Mutating a minibinder against ribosomal protein L30

The target is 50S ribosomal protein L30 from Candidatus Woesearchaeota.

Target sequence: MAKKKEISEELKLLKEKVKDGKAILGTERVLKQLRLGNLDRIFLASNCPSEVKKDLTINAGLVGATLIDLELSNEELGVLCKKNFFITVLGIVKE

Starting binder: MSLTLEEVREKAREYALDQEGYLLDEGFIPEDFGDDPIANIRRFLIRKLHQENGIPREEIRRNPEVMEVLKEVAEEQLERFKRVKAKLDQ

Modelled complex:
Amino acid sequence: MAKKKEISEELKLLKEKVKDGKAILGTERVLKQLRLGNLDRIFLASNCPSEVKKDLTINAGLVGATLIDLELSNEELGVLCKKNFFITVLGIVKE
Amino acid sequence: MSLTLEEVREKAREYALDQEGYLLDEGFIPEDFGDDPIANIRRFLIRKLHQENGIPREEIRRNPEVMEVLKEVAEEQLERFKRVKAKLDQ
């Protein structure tokens, strides 16, 4: 199996942060917290709408947050995070 | 296929309403359905049918009557979500 170490480590971090309650879910809430400078990084599902991605990209750049494009659909990301719903956008709160 | 079309419709509606409740509780907006909402919702419904009922995904996808039912349920979910969200916002 060809592993991408960086992506595998980012997905492990994502799962841990969701479990610990340190993740913000959903486009509107992530954008709000991102603009406040409260997020370390944001994860986008592969089927994130292009306008949403553009807005998040601009805001992440302004506050210095890392933006990570996943190859998982919003349905797959929801499953990964053990949620019964789509997750298109997810943010990790700064420690 | 082990389910009738009406059983598919009833189960798909149940799966859609369950997800919709979580989406509303979390404050999601229509953009959270992704770039092709109907296709994305239908894909979710196919997975739930597979997981909960043991139906192979390929069996679902190659059945045009089932796929049309799932399209109808997806359209219902998107329209209802938009209507409820608009009412909650004002």

Nothing here is measured: all structures and changes in binding are model predictions.

The first variant is p.Asp32Glu. Binder Asp32, in a loop, rests against target Gly26 and Thr27, hydrogen bonds to Thr27, and uses its backbone to bond with Asn74 and Thr88. Computed binding goes down sharply. The model cannot place the variant reliably. The charge is unchanged, so the extra methylene probably spoils a close fit.

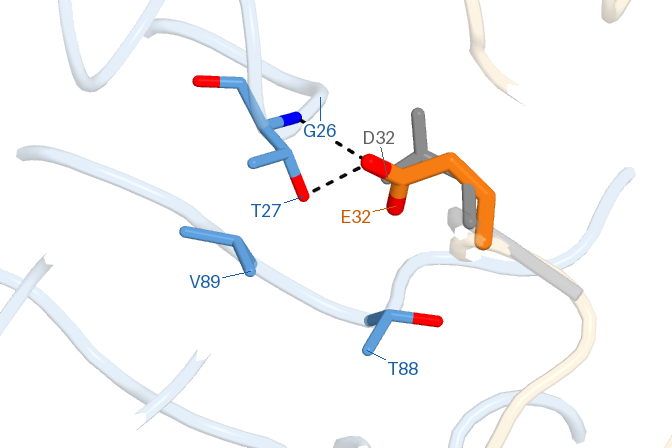
The p.Asp32Glu site near target Gly26, Thr27 and Thr88, with the old side chain gray, the new one orange and target residues blue. Only one of the repeated predictions is pictured each time, with dashes for its possible hydrogen bonds; the text counts only contacts that most of the models share.

Next, p.Asn40Ser changes a second-helix residue that hydrogen bonds to target Asn47. The result is a large predicted gain, and this becomes the baseline. Ser40 keeps that bond, adds one to Asn74 and touches Phe86. Binder Leu23 now reaches Phe86 and Arg43 meets Glu75, while Asp32 loses its bond to Asn74 and Phe44 leaves Phe86. The smaller polar side chain may let the helix settle more snugly.

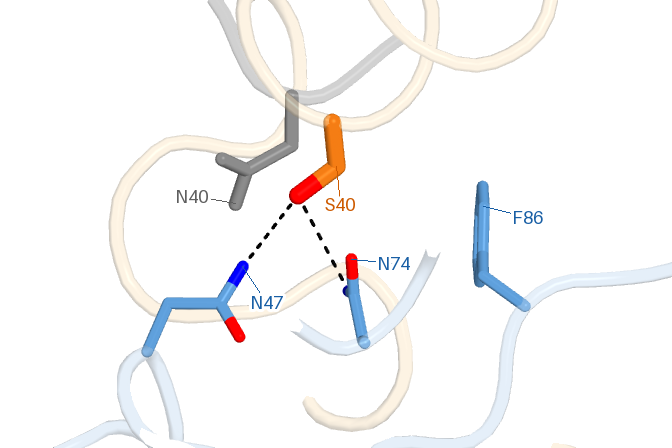
The p.Asn40Ser site with target Asn47, Asn74 and Phe86.

Binder loop residue Phe33 lies against target Phe86 and bonds through its backbone to Asn74. With p.Phe33Gln, the modelled interaction gets much weaker. The backbone bond survives, but both this position and binder Gln19 lose Phe86, and Gln19 also leaves Phe85. Salt bridges appear from binder Arg43 and Lys85 to target Glu75 and Glu28, though binder Asp89 comes unfavorably near Glu28. They apparently cannot replace the aromatic packing.

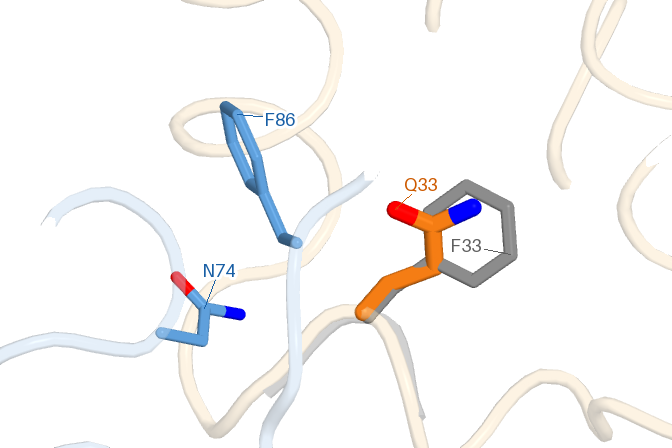
The p.Phe33Gln site with target Asn74 and Phe86.

The following variant combines p.Glu26Pro and p.Ser40Phe. Binder Glu26, in the first helix, forms a salt bridge and a backbone hydrogen bond with target Arg29 and touches Phe85; Ser40 contacts Asn47, Asn74 and Phe86. It is expected to be a far weaker binder, with no dependable docked structure. Proline could distort the helix and phenylalanine could crowd position 40, but their effects cannot be separated.

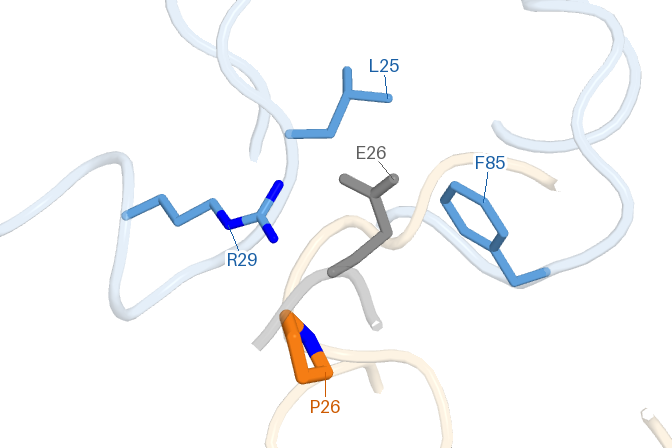
The p.Glu26Pro site with target Leu25, Arg29 and Phe85.

In the binder loop, p.Gly27Ser and p.Glu31Gln come together. Gly27 only grazes target Glu28 and Arg29, while Glu31 leans on Val52. Computed binding hardly moves, so the baseline stays. Ser27 brushes Glu28 and Gln31 still meets Val52, suggesting that these positions have some latitude.

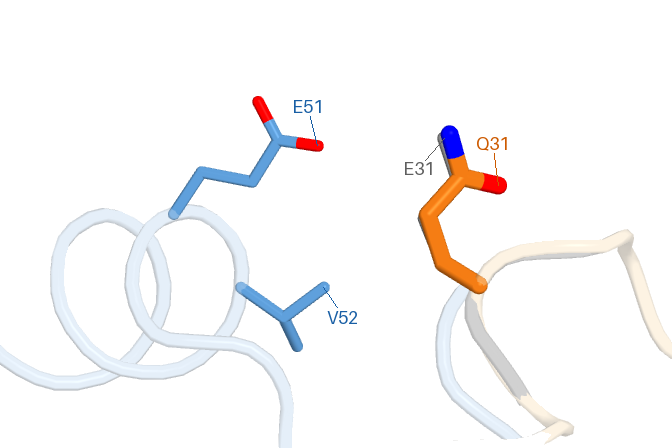
The p.Glu31Gln site with target Glu51 and Val52.

The mutation p.Leu23Ala shortens a first-helix side chain that sits against target Phe85 and Phe86. This variant underperforms badly in silico. Ala23 makes no lasting contact, and binder Arg43 loses Glu75, although Phe44 returns to Phe86. A methyl group is probably too small to cover the aromatic rings.

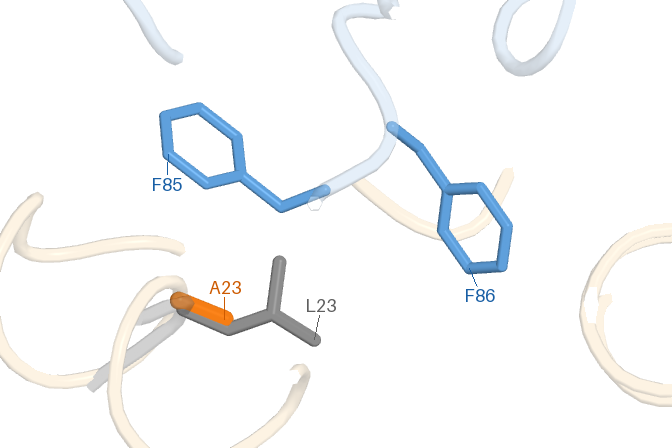
The p.Leu23Ala site with target Phe85 and Phe86.

Another variant pairs p.Glu31Lys with p.Arg43Ala. Binder Glu31 touches target Val52, and Arg43, in the second helix, touches Glu75. Computed binding goes up, and both mutations enter the baseline. Lys31 contacts Glu51 as well as Val52, and Ala43 still meets Glu75. A positive charge may suit the neighborhood of Glu51 better than a negative one, but no salt bridge appears, and neither mutation can be credited alone.

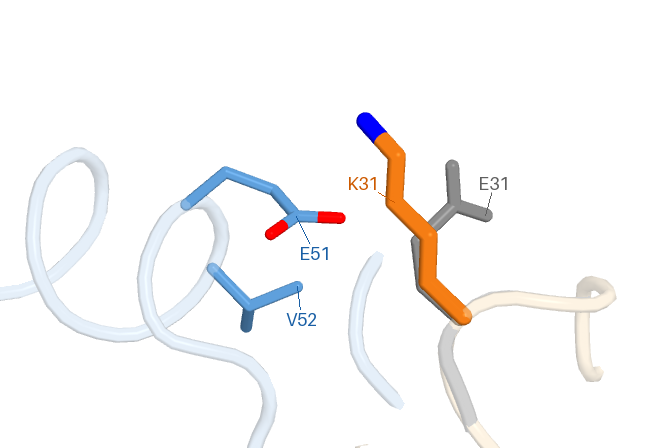
The p.Glu31Lys site with target Glu51 and Val52.

Binder Tyr22, in the first helix, lies along target Asn84 and Phe85. Introducing p.Tyr22Asn leaves the modelled interaction about level, and it is not kept. Asn22 retains Phe85, while binder Asp18 and Lys48 hydrogen bond to Asn84 and Phe44 touches it. These neighbors may compensate for the missing ring.

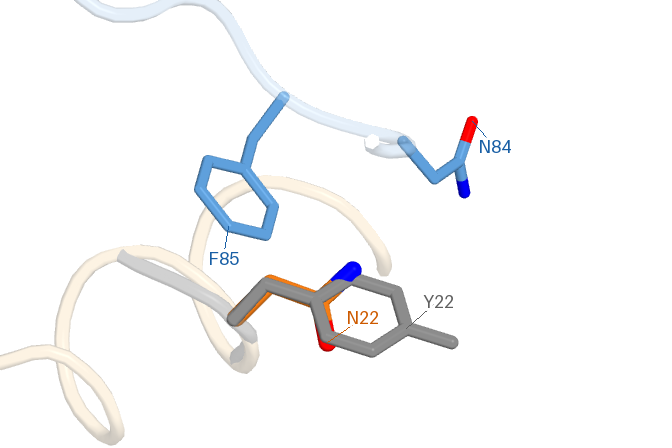
The p.Tyr22Asn site with target Asn84 and Phe85.

With p.Phe28Gln, the binder changes a loop residue nestled against target Leu25, Gly26 and Phe85. A large predicted loss follows. The model finds no convincing arrangement for the complex, plausibly because a flexible polar amide fills this greasy site poorly.

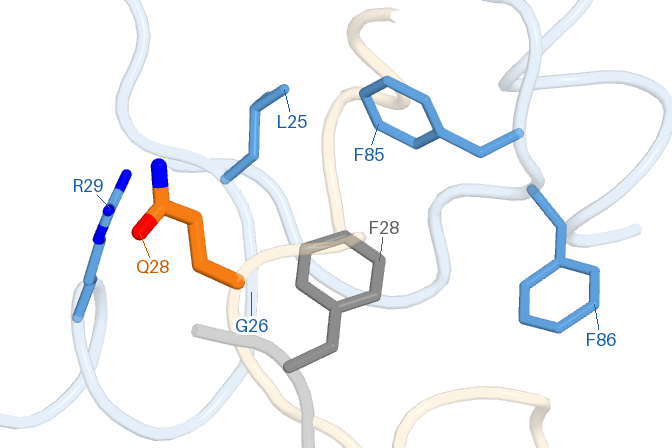
The p.Phe28Gln variant laid onto the baseline pose, near target Leu25, Gly26 and Phe85.

Now p.Asp32Glu is made on the current baseline, where binder Asp32 contacts target Gly26, hydrogen bonds to the side chain and backbone of Thr27, and bonds through its own backbone to Thr88. The modelled interaction gets far weaker, again without a trustworthy placement. Seeing this on both backgrounds supports the idea that side-chain length matters here.

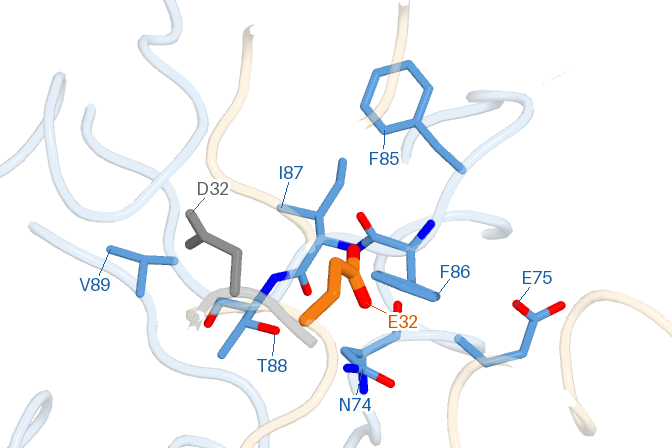
The p.Asp32Glu variant laid onto the baseline pose, near target Asn74, Phe86 and Thr88.

The mutation p.Gln19Leu replaces a first-helix residue that touches target Phe85 and Phe86 and hydrogen bonds to the Phe86 backbone. Predicted binding is essentially unchanged, and Gln19 stays. Leucine loses the bond but keeps both rings, so added hydrophobic character may balance the loss.

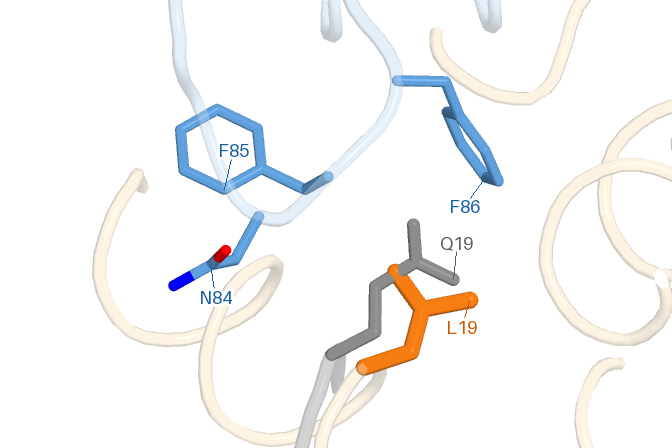
The p.Gln19Leu site with target Asn84, Phe85 and Phe86.

The next variant joins p.Gln19Leu, at that same aromatic patch, to p.Asp35Glu. Binder Asp35, in the loop, rests on target Asn47 and shares a backbone-to-backbone hydrogen bond with it. The pair matches the baseline in silico and is set aside. Leu19 behaves as before. Glu35 keeps the backbone bond but trades packing against Asn47 for contact with Pro49 and a bond to the Ser50 backbone, seemingly an even exchange.

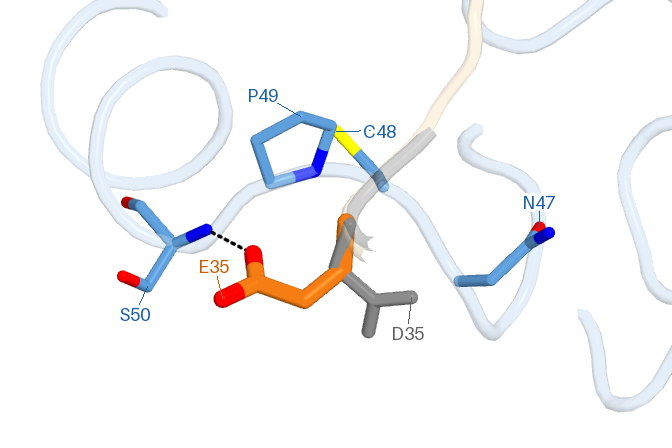
The p.Asp35Glu site with target Asn47, Pro49 and Ser50.

Binder Lys31 touches target Glu51 and Val52, and p.Lys31Arg changes its shape while preserving its charge. There is no appreciable predicted gain or loss, so lysine remains. Arg31 keeps only Val52, and binder Tyr22 adds a hydrogen bond to Asn84. Direct contact with Glu51 therefore seems dispensable.

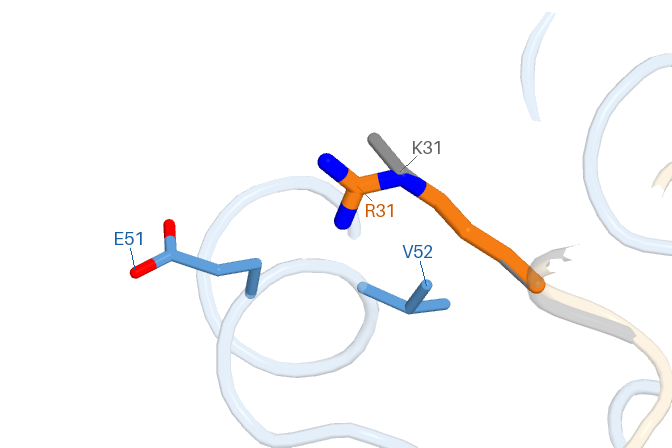
The p.Lys31Arg site with target Glu51 and Val52.

The variant p.Gly34Glu alters a loop position that lightly skims target Asn47, Pro49, Asn74 and Thr88. Computed binding goes down steeply, and the docked arrangement becomes uncertain. Such faint contacts do not explain the drop by themselves. There may be no room for a large side chain, or the loop may need backbone angles that favor glycine.

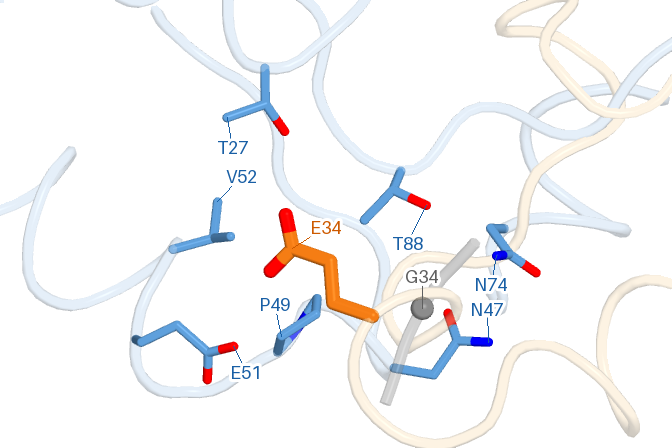
The p.Gly34Glu variant laid onto the baseline pose, near target Asn47, Pro49, Asn74 and Thr88.

In the second helix, p.Ile41Gly accompanies p.Ala43Met. Binder Ile41 touches target Phe86, and Ala43 touches Glu75. This variant is expected to be a weaker binder. Gly41 has no consistent contact and Met43 only brushes Glu75. Lost cover on Phe86 and glycine's poor fit to helices are plausible causes, though methionine may contribute.

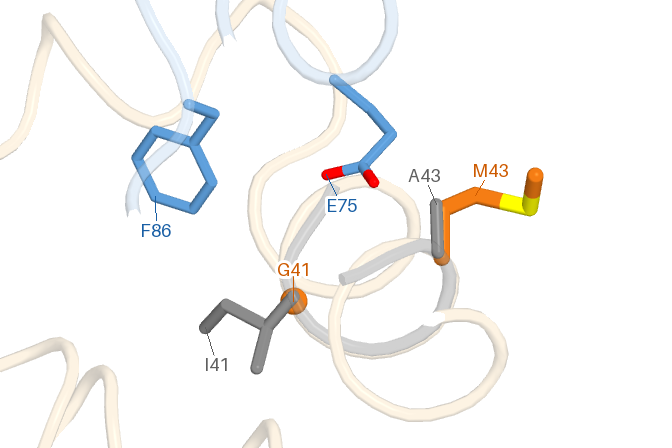
The p.Ile41Gly and p.Ala43Met sites with target Glu75 and Phe86.

The mutation p.Asp35Gln removes the charge from the binder residue that lies against target Asn47 and bonds to its backbone. The modelled interaction holds steady, and Asp35 is retained. Like glutamate, glutamine keeps the backbone bond and reaches Pro49 and the Ser50 backbone. The main chain probably matters more here than the charge.

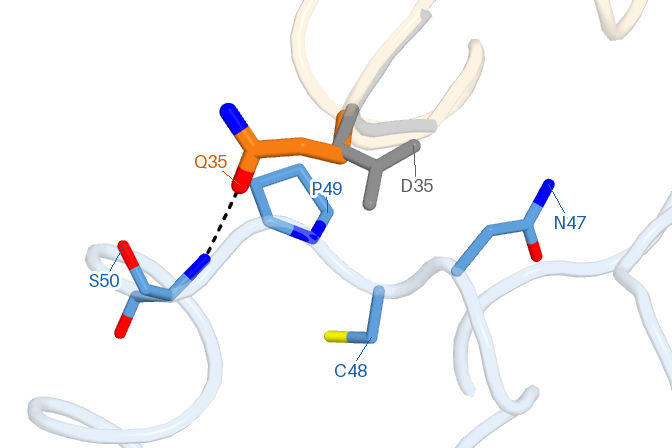
The p.Asp35Gln site with target Asn47, Pro49 and Ser50.

The best design overall carries p.Glu31Lys, p.Asn40Ser and p.Arg43Ala. It far outperforms the starting binder in silico, and its interface is modelled with confidence.

Final binder: MSLTLEEVREKAREYALDQEGYLLDEGFIPKDFGDDPIASIRAFLIRKLHQENGIPREEIRRNPEVMEVLKEVAEEQLERFKRVKAKLDQ

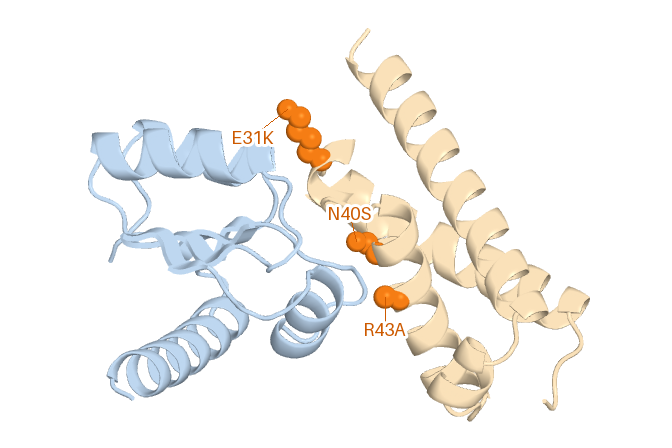
The final complex, with the target pale blue, the binder pale orange and side chains that differ from the start as orange spheres.

The predictions favor a binder that covers target Phe85 and Phe86 with substantial hydrophobic side chains: Leu23, Phe28, Phe33 and probably Ile41. They also favor a short aspartate at binder position 32 against target Thr27, glycine at 34, and a small serine at 40 to bond with target Asn47 and Asn74. Lys31 and Ala43 are favored as a pair. Binder Glu26 and Arg47 form modelled salt bridges with target Arg29 and Glu75, although neither is tested alone.

Binder positions 19, 22, 31 and 35 tolerate the alternatives tried, and probably 27 does too. The predictions argue against shrinking Leu23, making Phe28 or Phe33 polar, lengthening Asp32 or putting a large side chain at position 34.